The target was ribosomal processing cysteine protease Prp, from Lactobacillaceae.

Target sequence: MINACLFRKDSRLSGFELSGHADSGEYGQDIVCAAVSVLSINTINSLEKLAGVVLEKELDDLNGGFMKVSVDDSDLDDPKVQLLLESLELGLRDIEISYHEYIHVK

Starting antibody Fv, numbered sequentially along each chain: VH: QVQLQESGPGLVKPSQTLSLTCSFSGFSLNSMLYAEGWIRQPSGKGLEWLAHILLRVLPSYNPSLKSRLTISKDTSKNQVSLKITSVTAADTAVYFCARIDLLKRAIDSWGQGTLVTVSS VL: DIQMTQSTSSLSASVGDRVTITCRASQSILNNLNWYQQKPGKAVKLLIYWADKLESGVPSRFSGSGSGTDYTLTISSLQQEDFATYFCQQLNFFTSTFGQGTKLEIK

Computed backbone of the complex, before any changes:
């Protein structure tokens, strides 16, 4: 089960956290894991390359996936930042609709 | 700290299948942020990408070698394996396993390499 | 297939020199360009990723530049320990290609 959490400060998206893994070996689990991986990586790369922001990232690759990404308060009003984070939320919730056994978005 | 260790046969006869294994420590192969792969280097020559695998479901292969290559990942053993069928002397090289940081789109950790010689 | 070309196979320079190594892609690679250092008896080392981002622990005399199809690695003041072979690489989720390598020899 992947747990995705979108962080907010007031009405602005400020970051996200992904934890857990889809167990490997089942077709639906492997697809959800691949989709979430590509979406989250593309969002981080787009924030850095297209919006030009520096991200705070916490990563744990030992006993299970954990990723926490935070945008500095000074960048939260940038329309490019909000658009990219909203795009991530849209994609994750779309996956959750079809694959709620493998991902929970909060 | 991640460590990668290649294991291979050292010597393989022509036409046989070359099997390589990379053991990972300090790192779980279940990560969504990394891929794993294989690169080789013939003596005195450049680096040649062979394959990498994203998760368990997305292998990618060097097109010139694709028909002879199989990459697989065993998460329970924390190992990544490569098979090369129908080897010839042209497959003599040092073989490296690698971890790819998908955020950087770069190899951030290499094994020390293992020499494989294809000889009668 | 994306081909990566390092037209210079060997380059000689002196300690203290500014050195540039070039790499050309056969098509645009959207800055998915890495530089590696290989020394005999040592593990291959990532220097630069995303064309111009310095890997943690790499000395600041190394820098990368370029876009589209043309990329360079620069060593601003060559040191004795920089004697090595340097490879460029394009890498994305589905494919990777290395340049042929440039051996840097110190005069």
């Amino acid at each position: 089960m992947i747990n995705a959490c979108l962080f907010r400060k007031d009405s602005r998206l400020s970051g996200f956290e992904l934890s857990g893994h889809a167990d490997s070996g089942e077709y639906g689990q492997d697809i959800v894991c691949a989709a979430v991986s590509v979406l989250s990586i593309n969002t981080i790369n787009s924030l850095e390359k297209l919006a030009g922001v520096v991200l705070e990232k916490e990563l744990d690759d030992l006993n299970g996936g954990f990723m926490k990404v935070s945008v500095d308060d000074s960048d939260l009003d940038d329309p490019k930042v909000q658009l990219l984070l909203e795009s991530l939320e849209l994609g994750l919730r779309d996956i959750e609709i079809s694959y709620h056994e493998y991902i929970h978005v909060k | 700290q991640v460590q990668l260790q290649e294991s291979g046969p050292g010597l393989v006869k022509p036409s046989q299948t070359l099997s390589l294994t990379c053991s990972f420590s300090g790192f779980s192969l279940n990560s969504m942020l990394y891929a794993e792969g294989w690169i080789r280097q013939p003596s005195g020559k450049g680096l040649e990408w062979l394959a990498h695998i994203l998760l368990r479901v997305l292998p990618s292969y060097n097109p010139s070698l694709k028909s002879r290559l199989t990459i697989s990942k065993d998460t329970s053993k924390n190992q990544v394996s490569l098979k090369i069928t129908s080897v010839t002397a042209a497959d003599t090289a040092v073989y490296f396993c690698a971890r790819i940081d998908l955020l950087k789109r770069a190899i951030d950790s290499w094994g020390q390499g293992t020499l494989v010689t294809v000889s009668s | 297939d994306i081909q990566m070309t390092q037209s210079t196979s060997s380059l000689s320079a002196s300690v203290g020199d500014r050195v540039t190594i070039t790499c050309r892609a056969s098509q645009s690679i959207l800055n998915n360009l890495n530089w590696y250092q290989q020394k005999p008896g040592k593990a291959v080392k990532l220097l630069i990723y995303w064309a111009d981002k310095l890997e943690s622990g790499v000395p600041s005399r190394f820098s990368g530049s370029g876009s589209g199809t043309d990329y360079t690695l620069t060593i601003s003041s060559l040191q004795q320990e920089d004697f090595a072979t340097y490879f460029c690489q394009q890498l994305n989720f589905f494919t990777s290609t290395f340049g042929q390598g440039t051996k840097l020899e110190i005069k």

All structures and outcomes here are computed predictions, and none was measured in the lab.

## Heavy Leu103Lys

Heavy Leu103, in CDR-H3, rested against target Ile41 and Ile44, and its backbone hydrogen-bonded to target Asn45. In summary, the prediction for lysine was a large setback. The mutant could not be placed on the target with confidence, possibly because a charged group is costly to bury against two isoleucines.

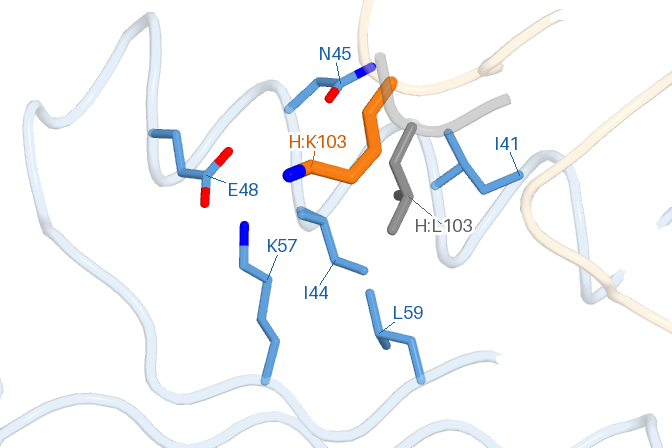
Heavy Leu103Lys, with the old side chain in gray, the new one in orange, and target residues including Ile41, Ile44 and Asn45 in blue. Each close-up shows one of several predicted models, with close polar atoms joined by dashes; only those that persist from model to model count as bonds in the text.

## Heavy Ser60Phe

Heavy Ser60, in CDR-H2, had no consistent contact with the target. Phenylalanine brought no appreciable predicted change from the running best. The ring found no lasting partner either, which suggests that added hydrophobic surface is of little use away from the interface.

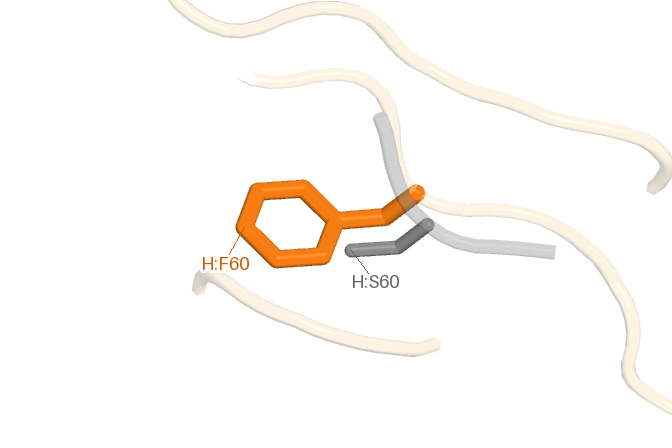
Heavy Ser60Phe, with no target residue near enough to be drawn.

## Heavy Asn30Gly

In CDR-H1, heavy Asn30 lay against target loop residue His21. Compared with the running best, the glycine mutant was computed to be about equivalent. Glycine only grazed target His21, Ala22 and Asp23, so the asparagine side chain probably contributed little in this setting.

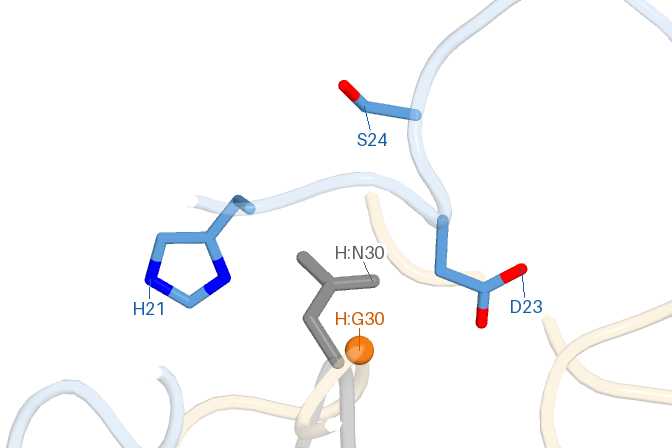
Heavy Asn30Gly beside target His21, Asp23 and Ser24.

## Heavy Arg99Val

Heavy Arg99, in CDR-H3, made only glancing contact with target Asp61. Modelled in complex with the target, the valine mutant seemed no different as a binder. Valine had no regular partner, while heavy Arg56 gained a salt bridge to target Asp30 and heavy Leu58 met target Ala34. These additions brought no evident benefit, and the starting design remained the running best.

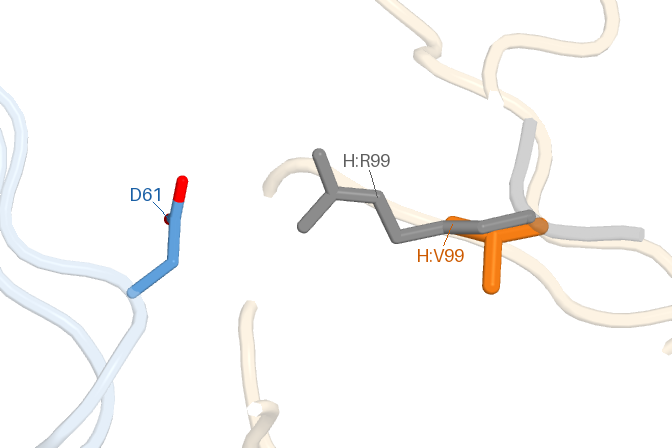
Heavy Arg99Val near target Asp61.

## Heavy Leu103Gln

This mutation put a neutral, polar side chain where heavy Leu103 met target Ile41, Ile44 and Asn45. The predicted result was a setback. No reliable binding arrangement emerged, but a plausible reading is that this greasy stretch of target helix disfavors polar groups even without a charge.

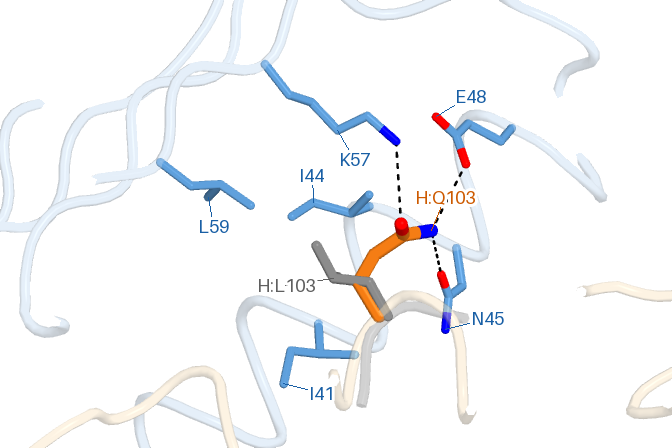
Heavy Leu103Gln with target residues including Ile41, Ile44 and Asn45.

## Heavy Met32Phe

Heavy Met32, in CDR-H1, touched target Cys33 and Ser37, with a backbone hydrogen bond to the latter. Phenylalanine was predicted to improve on the running best and was carried forward.

The backbone bond survived, and the ring settled against target Leu18, Ser19 and Gly65. Heavy Asn30 gained a backbone-to-backbone hydrogen bond with target Gly65, while heavy Leu58 and Leu103 reached target Ala34 and Lys57, respectively. A broad, rigid ring probably filled the space between the target's strand and loop better than flexible methionine.

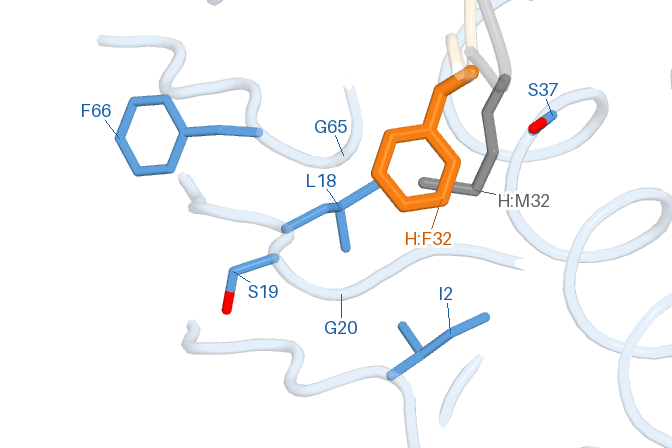
Heavy Met32Phe among target residues including Leu18, Ser19, Ser37 and Gly65.

## Heavy Phe32Ile

Isoleucine replaced the new heavy Phe32, which contacted target Leu18, Ser19, Ser37 and Gly65. Against the running best, it was computed to be worse. Isoleucine held on only to target Ser37. Heavy Asn30 lost its bond to target Gly65, and heavy Ser28 let go of target Asn63. Hydrophobicity alone was apparently insufficient without the ring's reach.

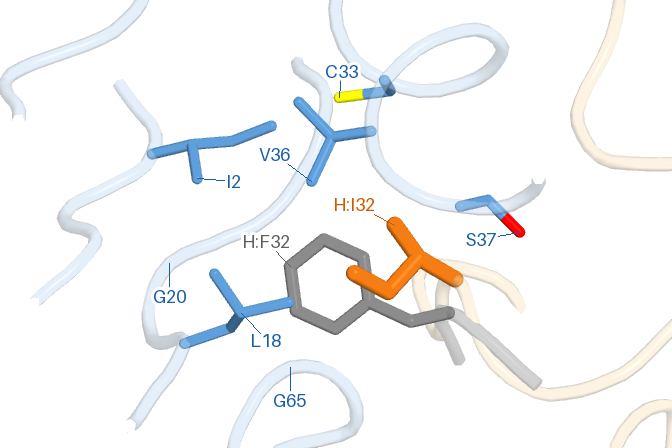
Heavy Phe32Ile with target residues including Leu18, Ser37 and Gly65.

## Heavy Leu33Asp

Next along CDR-H1, heavy Leu33 nestled against target Ile41, Leu59 and Met67. In the modelled complex, the aspartate mutant looked like a weaker binder. It stayed beside Leu59 and Met67 but lost Ile41, and heavy Leu103 parted from target Lys57. Stripping water from a carboxylate in this nonpolar patch likely cost more than new contacts elsewhere returned.

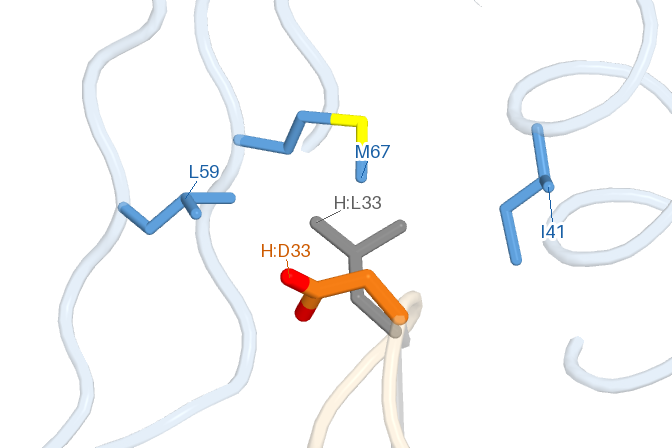
Heavy Leu33Asp beside target Ile41, Leu59 and Met67.

## Light Lys53Arg

Light Lys53, in CDR-L2, sat close to another positive charge, target Lys49. Arginine amounted to a neutral change in the prediction and was not kept. It made no persistent target contact, so the close approach of like charges had probably been a minor liability at most.

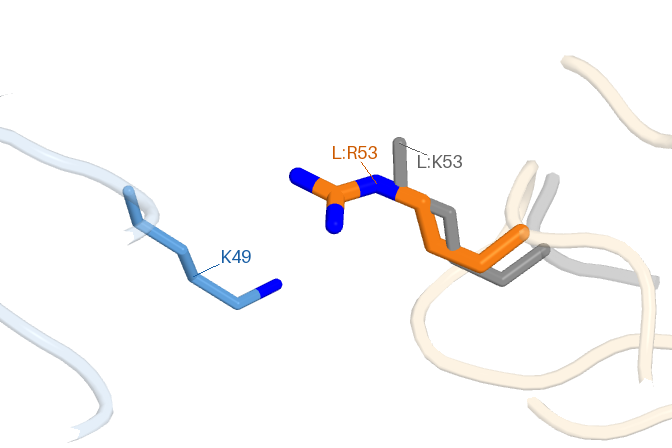
Light Lys53Arg near target Lys49.

## Light Phe93Tyr

Light Phe93, in CDR-L3, leaned on target helix residues Val38 and Ile41. Tyrosine registered as a predicted regression from the running best. It kept Ile41 but lost Val38, and heavy Leu103 and Arg105 lost their hydrogen bonds to target Asn45. Making room for the polar hydroxyl may have shifted the antibody on the helix.

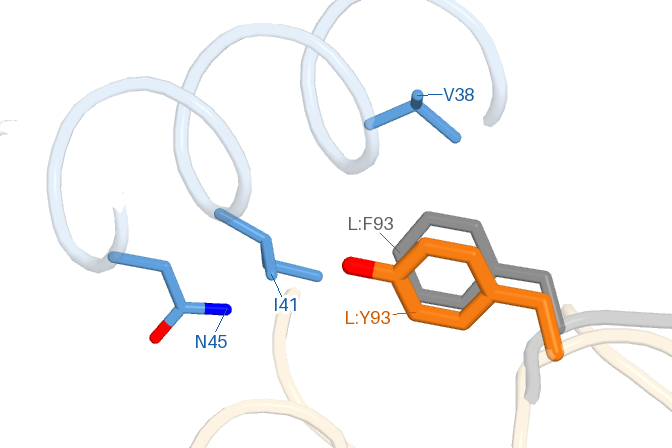
Light Phe93Tyr with target Val38, Ile41 and Asn45.

## Heavy Phe32His

Here a smaller, more polar ring replaced heavy Phe32 at its site against target Leu18, Ser19 and Gly65. The prediction placed this mutant below the running best. Histidine merely brushed target Leu18, Cys33, Ser37 and Ile41, and heavy Asn30 lost its hold on target His21 and Gly65. The site seemed to need nonpolar bulk as well as a flat shape.

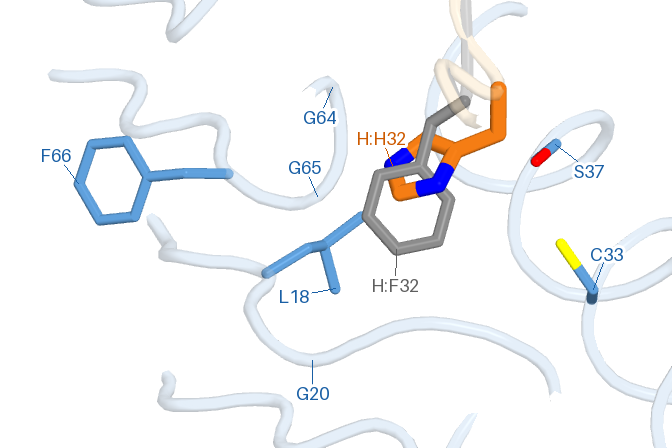
Heavy Phe32His among target residues including Leu18, Cys33, Ser37 and Gly65.

## Light Trp50Glu

Light Trp50, in CDR-L2, lay along target Lys49. Modelled with the target, the glutamate mutant appeared to bind more weakly. Despite its opposite charge, glutamate scarcely reached Lys49, and the hydrogen bonds from heavy Leu103 and Arg105 to target Asn45 disappeared. Tryptophan's broad face probably suited the long lysine side chain better than a small, well-hydrated acid did.

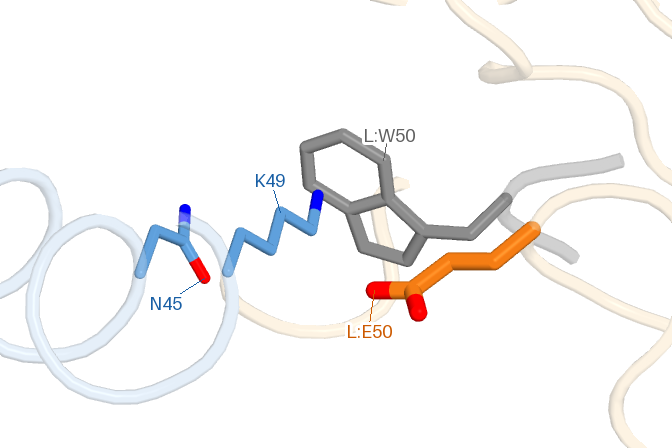
Light Trp50Glu beside target Asn45 and Lys49.

## Heavy Leu103Phe

Heavy Leu103 now touched target Ile41, Ile44 and Lys57, with its backbone still bonded to target Asn45. Phenylalanine came out as a large predicted setback. The complex was too uncertain to read contacts from. Since the side chain remained hydrophobic, the likely problem was its size or shape.

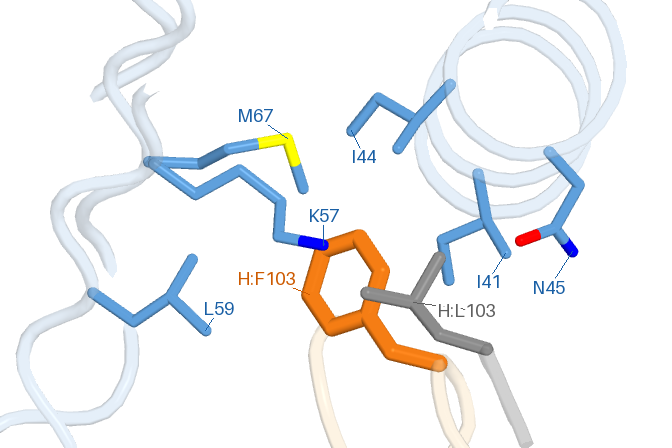
Heavy Leu103Phe with target residues including Ile41, Ile44, Asn45 and Lys57.

## Heavy Leu55Phe

In CDR-H2, heavy Leu55 contacted target Cys33 and Ala34. Phenylalanine gave a computed improvement on the running best and was kept alongside heavy Met32Phe.

The ring extended along the target helix over Ala34, Ser37, Val38 and Ile41, and heavy Val57 picked up target Ser24. Heavy Phe32 lost its backbone bond to target Ser37, a cost that fuller coverage of the helix may have outweighed.

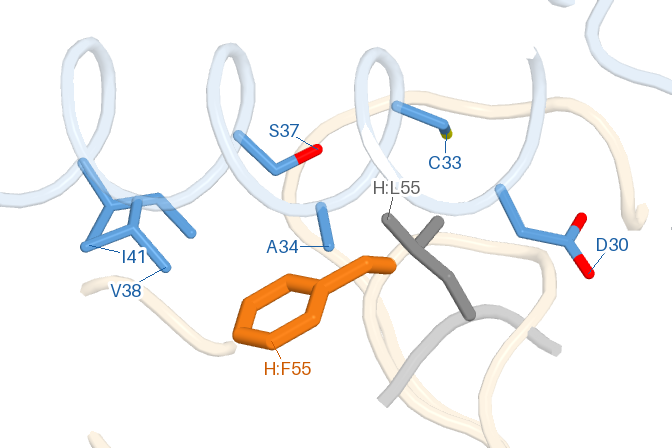
Heavy Leu55Phe with target residues including Ala34, Ser37, Val38 and Ile41.

## Heavy Leu33Ile

In this background, heavy Leu33 touched target Leu59 and Met67. Set against the running best, isoleucine was predicted to be better, and it too was carried forward.

It kept those partners and added target Ile41. Heavy Phe32 regained its bond to target Ser37, heavy Phe27 met target Asp61, and heavy Val57 traded target Ser24 for Ile31, although heavy Phe55 gave up target Val38 and Ile41. Branching nearer the backbone may have fitted the hydrophobic patch more snugly and helped CDR-H1 settle.

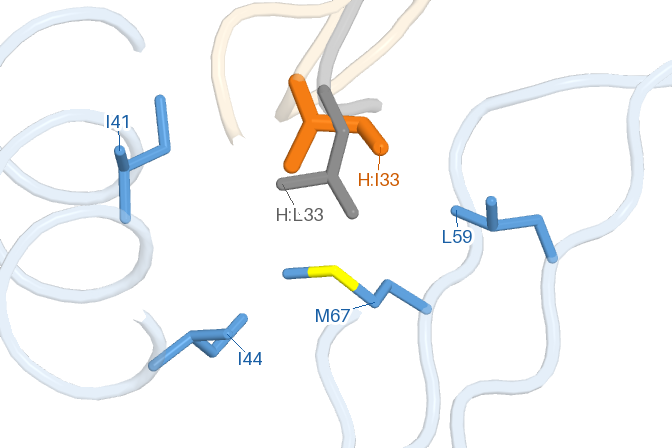
Heavy Leu33Ile beside target Ile41, Ile44, Leu59 and Met67.

## Heavy Phe32His in a new background

Heavy Phe32 was by now enclosed by target Ile2, Leu18, Ser19, His21, Gly65, Phe66 and Met67. The modelled histidine mutant seemed a far weaker binder. It hydrogen-bonded to target Ser37 through both backbone and side chain, but of the enclosing residues it retained only Ile2 and Leu18. Light Phe93 also lost target Val38. An extra hydrogen bond apparently could not replace a well-filled pocket.

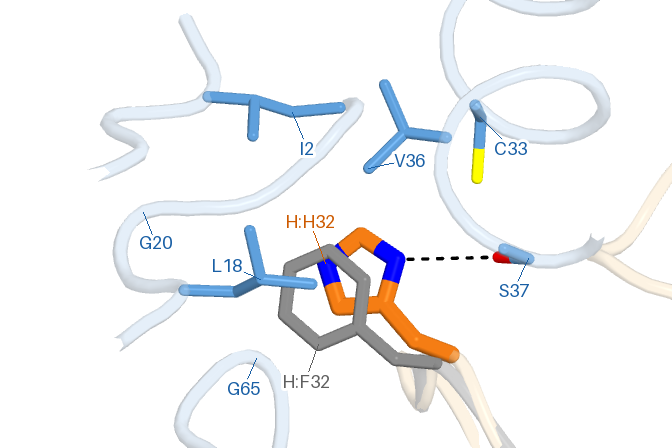
Heavy Phe32His with target residues including Ile2, Leu18 and Ser37.

## Heavy Phe32Thr

Threonine took the place of heavy Phe32 in the same pocket around target Leu18 and Gly65. The computed verdict was a large setback. Threonine only skimmed target Ser37 and Ile41, the backbone bond to Ser37 vanished, and light Phe93 again lost target Val38. So short and polar a side chain probably left the pocket largely unfilled.

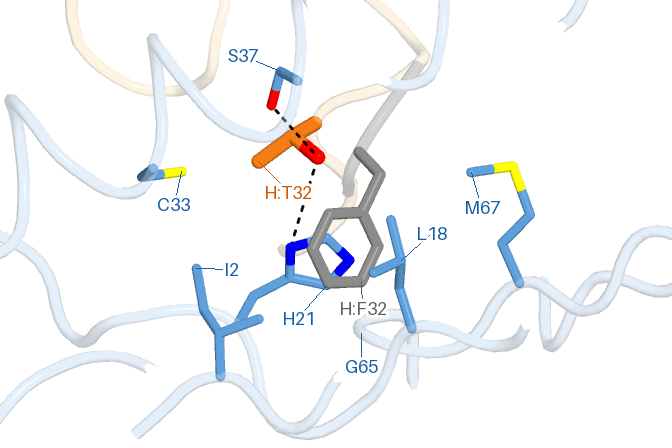
Heavy Phe32Thr among target residues including Ile2, Leu18, Ser37 and Gly65.

## What this target wants from a binder

The best design overall was heavy Met32Phe + Leu33Ile + Leu55Phe, which had a confidently modelled interface and was predicted to be far better than the start.

Final sequence: VH: QVQLQESGPGLVKPSQTLSLTCSFSGFSLNSFIYAEGWIRQPSGKGLEWLAHILFRVLPSYNPSLKSRLTISKDTSKNQVSLKITSVTAADTAVYFCARIDLLKRAIDSWGQGTLVTVSS VL: DIQMTQSTSSLSASVGDRVTITCRASQSILNNLNWYQQKPGKAVKLLIYWADKLESGVPSRFSGSGSGTDYTLTISSLQQEDFATYFCQQLNFFTSTFGQGTKLEIK

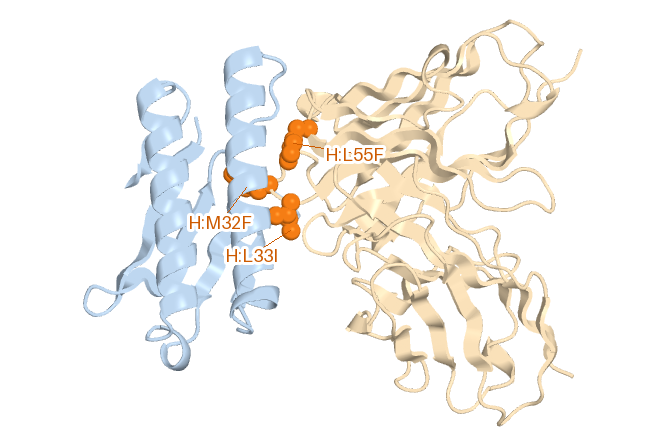
The whole final complex, with the target in pale blue, the binder in pale orange and the side chains that differ from the start as orange spheres.

The predictions favored hydrophobic side chains matched in shape to each site. At heavy 32, that meant a large nonpolar ring in the pocket around target Leu18 and Gly65, where phenylalanine outranked methionine, isoleucine, histidine and threonine. Heavy 33 did best with isoleucine against target Ile41, Leu59 and Met67, and heavy 55 with phenylalanine over target Ala34 and Ser37. Heavy 103, beside target Ile41 and Ile44, preferred leucine to the charged, polar and aromatic alternatives tried.

On the light chain, the models favored keeping Phe93 against target Val38 and Ile41, and Trp50 against target Lys49. The mutations at both positions also cost the hydrogen bonds from CDR-H3 to target Asn45, which therefore looked worth preserving. The substitutions tried at heavy 30, 60 and 99 and light 53 made little difference.

The predictions argued against putting charged or polar groups on the hydrophobic patches, shrinking heavy 32, placing a ring at heavy 103, or trading a broad aromatic contact for a possible salt bridge.